Fitting a minibinder to a phage ABA sandwich domain

A site built from strands and short loops, with aromatic and aliphatic side chains lying among glycines, amides and carboxylates, poses a mixed chemical problem: a binder must cover the greasy parts without leaving polar groups buried and unpaired. Here that site belongs to a phage ABA sandwich domain-containing protein from Pseudomonas, and its partner is a helical minibinder of 65 residues.

Target sequence: MTDNELLQLSAKAMGFELEYRRGSDAFYYDDPDSGREQWQPLSDEGQAVRVAVELQLSILWFTNLQYVMVERGGFGENIGWTDDADRGSALCRAITVVAAQIGSTLP

Starting binder sequence: MSREEFEEAVERLREALKFAERFAEMFESDEGARLIIEDALDPEVVREVLGDPELFRRVVEEVRR

Structure prediction before any mutation:
């Protein structure tokens, strides 16, 4: 899946409607607490964690192998890193991929 | 190790391999299997499995089945 497909399908899993804005080349949604903001769970750890909470995703760390696994039932993804500074982005991506897998099964 | 603990360890390892083709490939060798066991299981279970060559063989064979 492309990053744009991941964003659209993860938002679908969350029940969010996205608006694409050409000027910023980004997707936006309405957050009930903070208002209109960019949908970026691939890089925003707050948004990614909210996705994991709402969808009740399991997060498992393989510390020596430098991978994180996110899963729920038949959905899952492992993302690795070489630099420990990238652990947060690896987690964000794993969460967003699994959310997109779930979203892809919805009508 | 009890029968229940053995079955739990095997199931935990199978879950770890389920979503990662790379981990499944690593598990084909004993060295790769040790690395995955070390990360996937609780530390006391790791010590028990990696410290007993016969138990290690049984766990690995069951997971590979």
């Amino acid at each position: 899946m492309t990053d744009n497909e991941l964003l659209q399908l993860s938002a679908k899993a969350m029940g969010f409607e996205l608006e694409y804005r050409r000027g910023s080349d980004a997707f936006y949604y309405d957050d009930p607490d903070s208002g209109r903001e960019q949908w970026q769970p691939l890089s925003d750890e707050g948004q990614a964690v909210r996705v994991a909470v709402e969808l009740q995703l399991s997060i498992l760390w393989f510390t020596n192998l430098q991978y994180v696994m996110v899963e729920r039932g038949g959905f899952g993804e492992n993302i690795g890193w070489t630099d420990d500074a990238d652990r947060g982005s690896a987690l964000c991506r794993a969460i967003t991929v699994v959310a997109a897998q779930i979203g892809s099964t919805l009508p | 190790m009890s029968r229940e603990e053995f079955e739990e360890a095997v199931e935990r390892l199978r879950e770890a391999l389920k979503f990662a083709e790379r981990f499944a490939e690593m598990f084909e060798s004993d060295e790769g299997a040790r690395l995955i066991i070390e990360d996937a299981l609780d530390p006391e279970v790791v010590r028990e499995v990696l410290g007993d060559p016969e138990l290690f063989r049984r766990v690995v064979e069951e997971v590979r089945r």

Every structure and every effect on binding here is computed rather than measured. Each mutant is a variant of the incumbent, the best binder design at that point.

1. Tryptophan in place of Arg22, in helix 2, is predicted to weaken binding. Neither the starting design nor the mutant can be placed reliably on the target, so no contacts explain the difference. The starting design remains the incumbent.

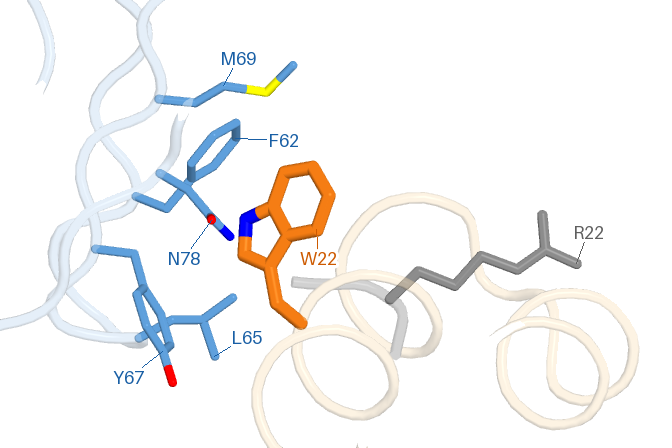
Tryptophan (orange) in place of Arg22 (gray), with the old binder laid onto the new pose and target Phe62, Leu65 and Tyr67 in blue. In every panel, a dashed line is a polar contact in that particular model; the text counts only contacts that most of the models share.

2. Glutamine in place of Asp39, in helix 3, is predicted to be deleterious. The side chain grows longer and loses its charge, but with both complexes uncertain, the cause stays open.

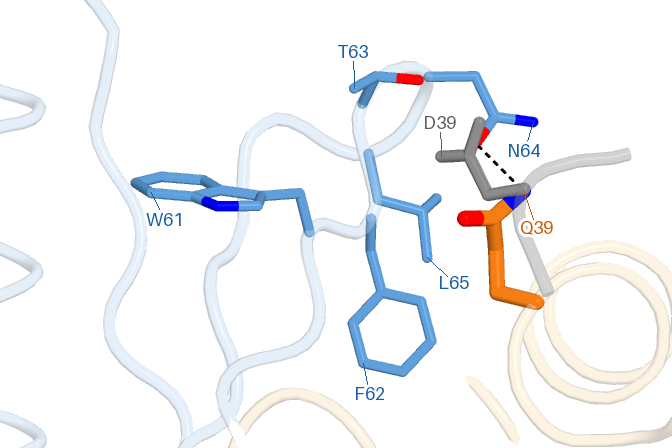
Glutamine in place of Asp39, with target Phe62, Thr63, Asn64 and Leu65.

3. With arginine in place of Glu15, in helix 1, the design is predicted to bind more tightly. A well-defined complex emerges, in which Arg15 forms a salt bridge with target Glu71 and a hydrogen bond to the backbone of target Gly73. Reversing the charge probably turns repulsion into attraction. This mutant becomes the incumbent.

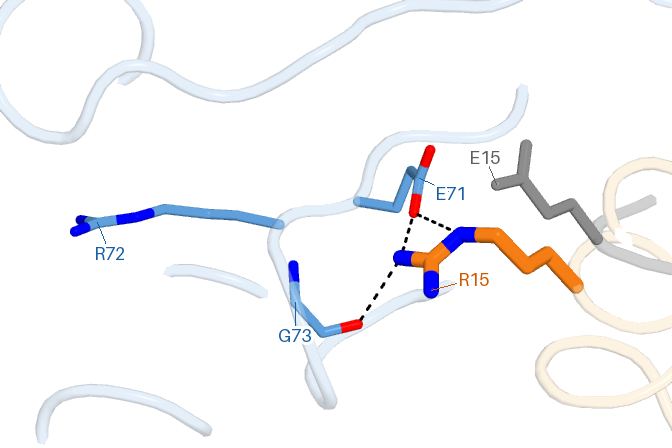
Arginine in place of Glu15, with target Glu71, Arg72 and Gly73.

4. Glycine in place of Ala20, in the loop after helix 1, is predicted to be neutral. Alanine rests against target Asn78, which glycine only grazes. Meanwhile target Leu65 gains packing from binder Met26 and loses it from binder Asp39, so the changes may cancel. The mutation is not kept.

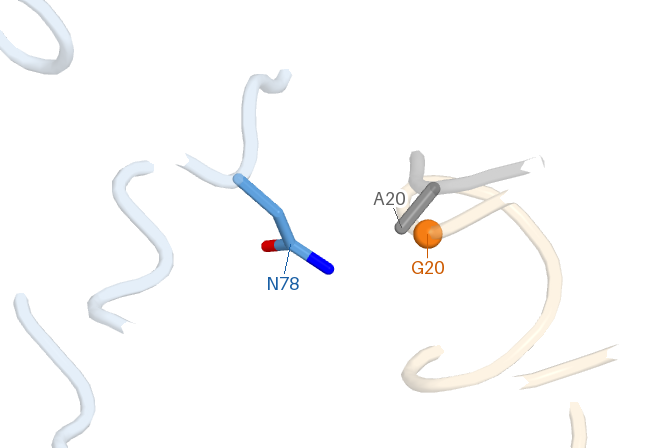
Glycine in place of Ala20, with target Asn78.

5. For arginine in place of Phe19, in helix 1, the predicted effect is strongly negative. The phenyl ring lies across target Met69, Glu71, Gly74, Phe75 and Gly76, whereas the mutant has no dependable placement. Glycines leave the backbone exposed, which likely suits a flat ring better than a flexible, charged chain.

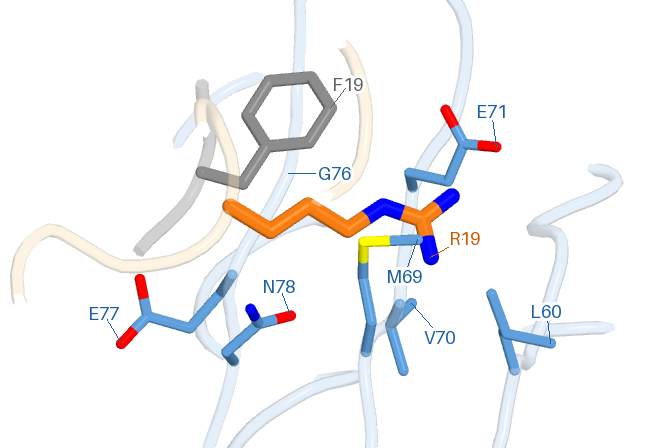
Arginine in place of Phe19, laid onto the earlier design's pose, with target Met69, Glu71 and Gly76.

6. Tryptophan in place of Ile36, in helix 3, gives a design predicted to bind more weakly. Isoleucine just brushes target Leu65, and with tryptophan the binding mode becomes uncertain. The indole may be too bulky, since a light contact need not mean spare room.

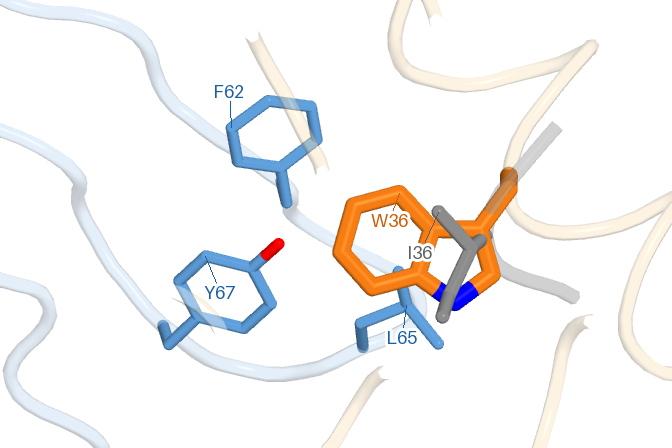
Tryptophan in place of Ile36, with target Phe62, Leu65 and Tyr67.

7. Phenylalanine in place of Ala40, also in helix 3, is predicted to be highly deleterious. The alanine methyl sits against target Phe62, and the mutant finds no convincing orientation. A ring here probably holds the helix away from the strand.

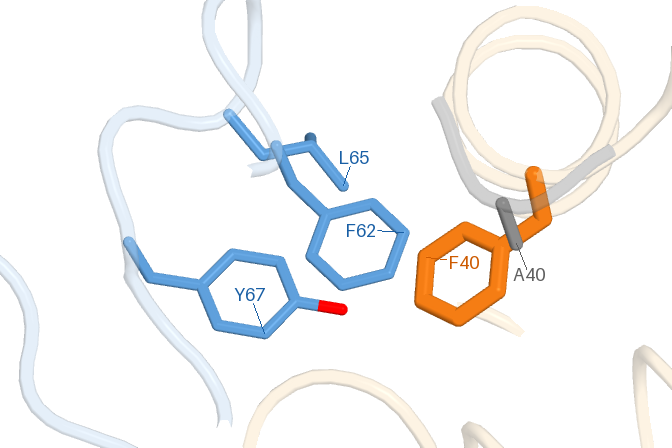
Phenylalanine in place of Ala40, with target Phe62, Leu65 and Tyr67.

8. Serine in place of Ala20 is predicted to strengthen binding greatly. This loop residue keeps its packing against target Asn78 and adds a hydrogen bond to it. Binder Phe23 also gains contact with target Met69, and binder Met26 with target Leu65. Glycine brings that Met26 contact with no net benefit, so the likelier cause is a small hydroxyl-bearing side chain meeting an amide, perhaps helped by Phe23. Ser20 joins Arg15 in the incumbent.

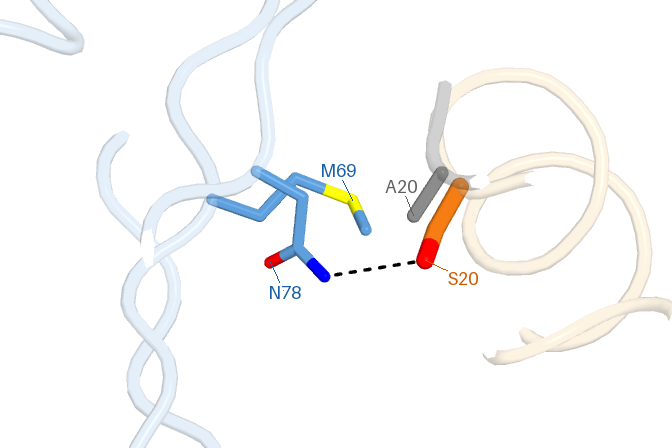
Serine in place of Ala20, with target Met69 and Asn78.

9. With glutamine in place of Phe23, in helix 2, the design is predicted to bind far more weakly. The ring nestles among target Phe62, Leu65, Tyr67, Met69 and Asn78, and without it the complex is poorly defined. A polar amide is presumably a poor cover for this largely hydrophobic patch.

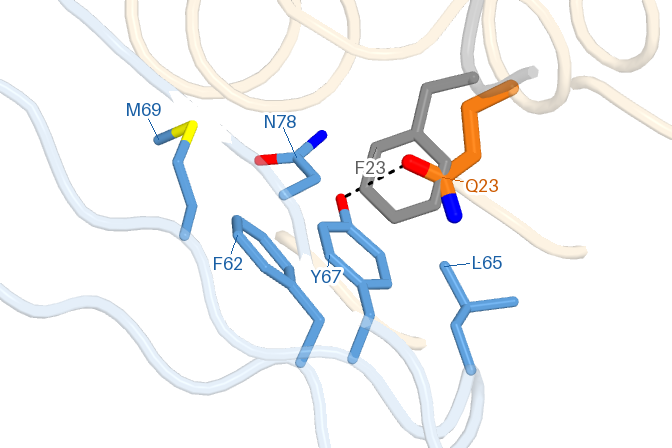
Glutamine in place of Phe23, with target Phe62, Leu65, Tyr67, Met69 and Asn78.

10. Arginine in place of Phe19, now alongside Ser20, is predicted to weaken binding sharply. The ring's packing over target Met69, Glu71 and Gly74 to Gly76 gives way to an uncertain complex. The serine's hydrogen bond apparently cannot make up for that loss.

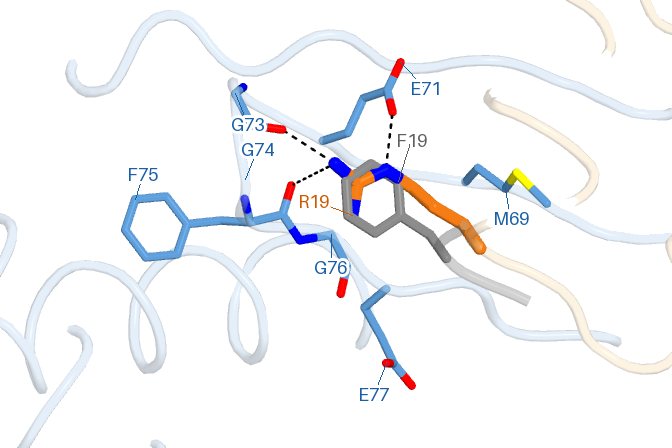
Arginine in place of Phe19, with target Met69, Glu71 and Gly73 to Glu77.

11. Methionine in place of Phe19 and tyrosine in place of Ala40 together have a large negative predicted effect. The original residues touch the target's Met69 patch and Phe62 respectively, while the double mutant cannot be positioned with confidence. Losing a ring at one site and crowding the other are both plausible causes, and this mutant cannot separate them.

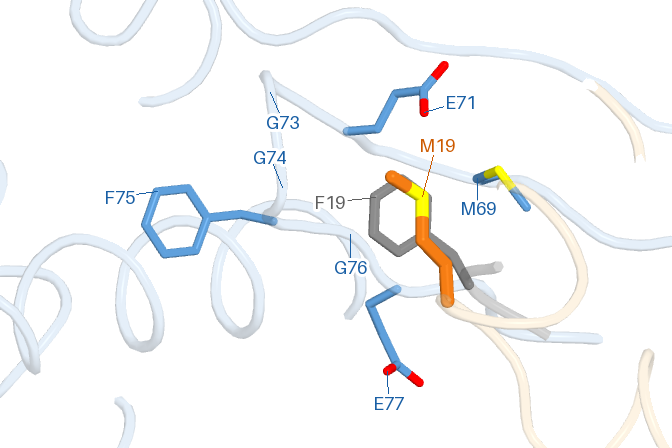
Methionine in place of Phe19, with target Met69, Glu71 and Gly73 to Glu77.

12. Tyrosine in place of Glu38, in helix 3, combined with leucine in place of Val60, in helix 5, is predicted to be beneficial. Glutamate scarcely reaches target Asn64, whereas tyrosine, with its broad ring, settles against it. Neither residue at binder position 60 contacts the target consistently. The new packing may help, but so might an internal effect of leucine, and neither is tested alone. Both pass into the incumbent.

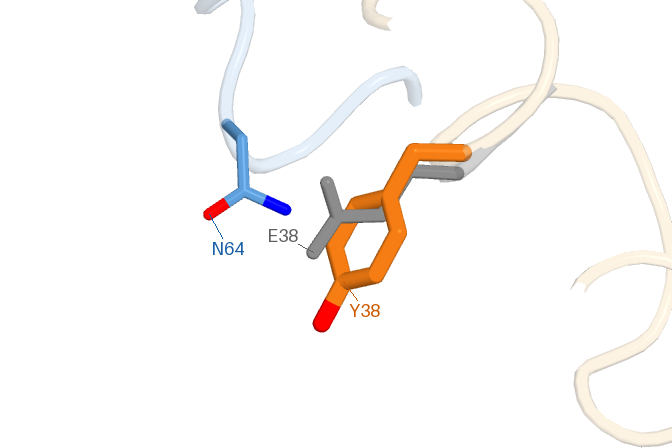
Tyrosine in place of Glu38, with target Asn64.

13. Glutamate in place of Arg47, in helix 4, is predicted to weaken binding greatly. Neither side chain has a lasting contact with the target, so the interface does not explain this. Extra negative charge might unsettle an already acidic binder or repel the acidic target.

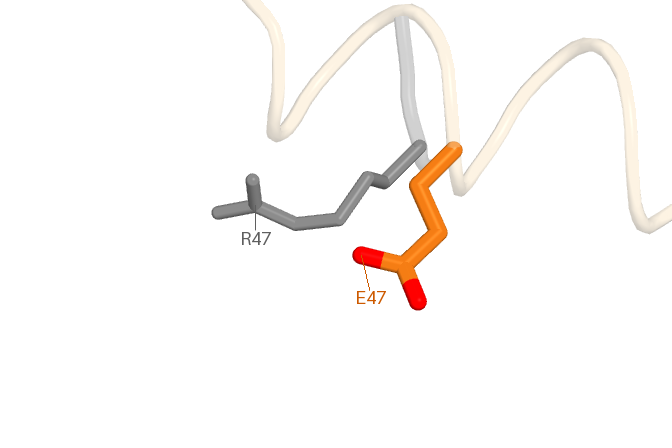
Glutamate in place of Arg47, with no target residue near enough to draw.

14. For arginine in place of Ala40, the predicted effect is strongly negative. Arginine still lies against target Phe62, as alanine does, so touching that ring is not sufficient. Taken with the phenylalanine mutant, this suggests that helix 3 needs a small side chain here.

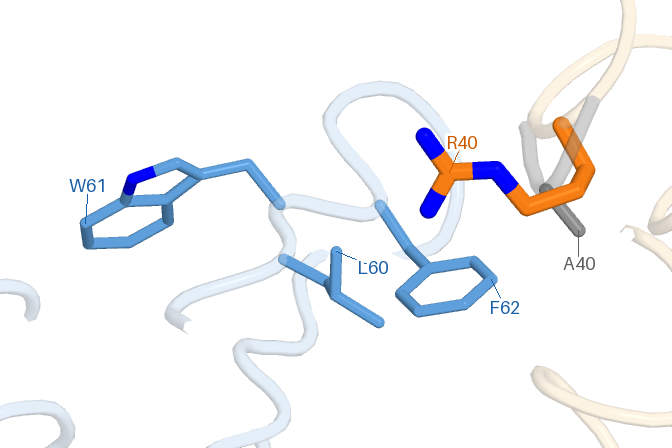
Arginine in place of Ala40, with target Leu60, Trp61 and Phe62.

15. Arginine in place of Phe19, this time with Tyr38 and Leu60 present, is predicted to be severely deleterious. Once more, removing the ring from target Met69 and its neighbors leaves the binder's position unresolved. The need for it seems to persist despite gains elsewhere.

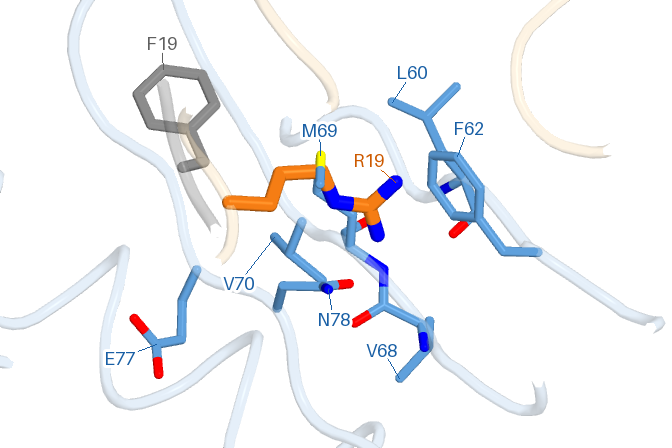
Arginine in place of Phe19, laid onto the earlier design's pose, with target Phe62, Met69 and Asn78.

16. Leucine in place of Arg22 is predicted to leave binding essentially unchanged. Arginine skims target Tyr67 from helix 2, and leucine makes fuller contact with it. That extra nonpolar packing may only offset whatever arginine contributes, and the incumbent keeps Arg22.

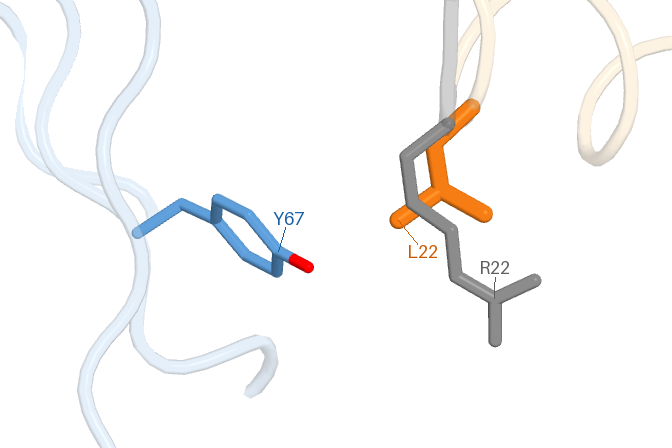
Leucine in place of Arg22, with target Tyr67.

17. With threonine in place of Phe19, the design is predicted to bind much more weakly. Phenylalanine spans target Met69, Glu71 and Gly74 to Gly76, while threonine yields no trustworthy arrangement. Since a small neutral residue suffers as a long charged one does, the missing ring is the likely common cause.

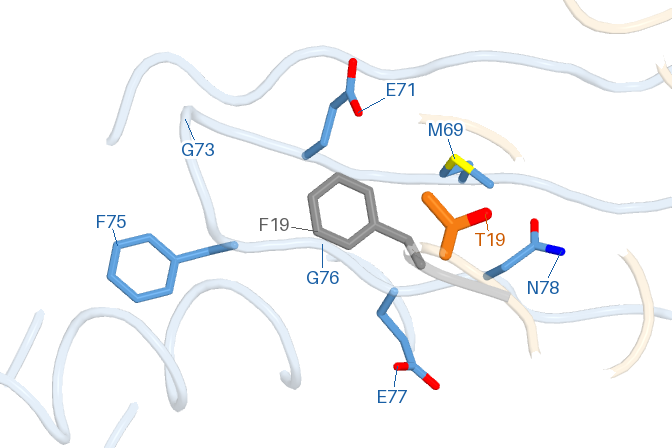
Threonine in place of Phe19, laid onto the earlier design's pose, with target Met69, Glu71, Phe75 and Gly76.

The best design overall is mutant 12, which carries Arg15, Ser20, Tyr38 and Leu60. Its interface is modelled with confidence, and it is predicted to bind far more tightly than the starting design.

Final binder sequence: MSREEFEEAVERLRRALKFSERFAEMFESDEGARLIIYDALDPEVVREVLGDPELFRRVLEEVRR

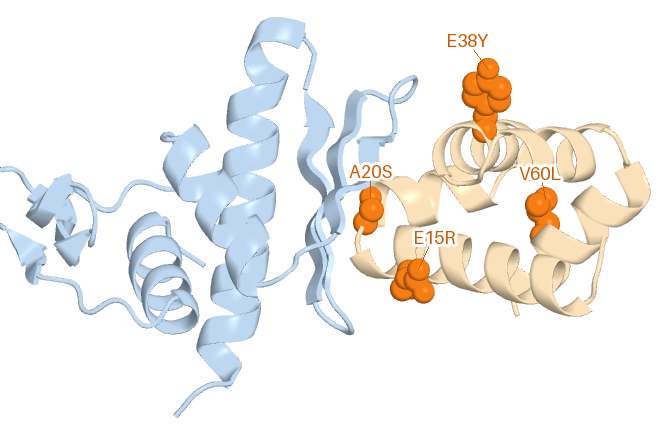
The final complex, with the target pale blue, the binder pale orange and side chains that differ from the start as orange spheres.

The predictions favor a binder with two aromatic anchors: Phe19 over target Met69 and the glycine-rich stretch, and Phe23 among target Phe62, Leu65, Tyr67 and Met69. Beside them, small side chains, Ala16 and Ala40, fit against target Phe62, although Ala16 is never varied.

Around this core they favor matched polar groups: a positive Arg15 for target Glu71, and a small hydrogen-bonding Ser20 for target Asn78. In the final model, binder Arg12 also pairs with target Glu71, and binder Asp39 hydrogen-bonds to the target backbone from Thr63 to Leu65 and to the Asn64 side chain. Binder Tyr38 lies against that same asparagine, with a predicted benefit seen only together with Leu60. The predictions argue against giving up either aromatic anchor, adding bulk at binder positions 36 or 40, and placing glutamate at binder positions 15 or 47.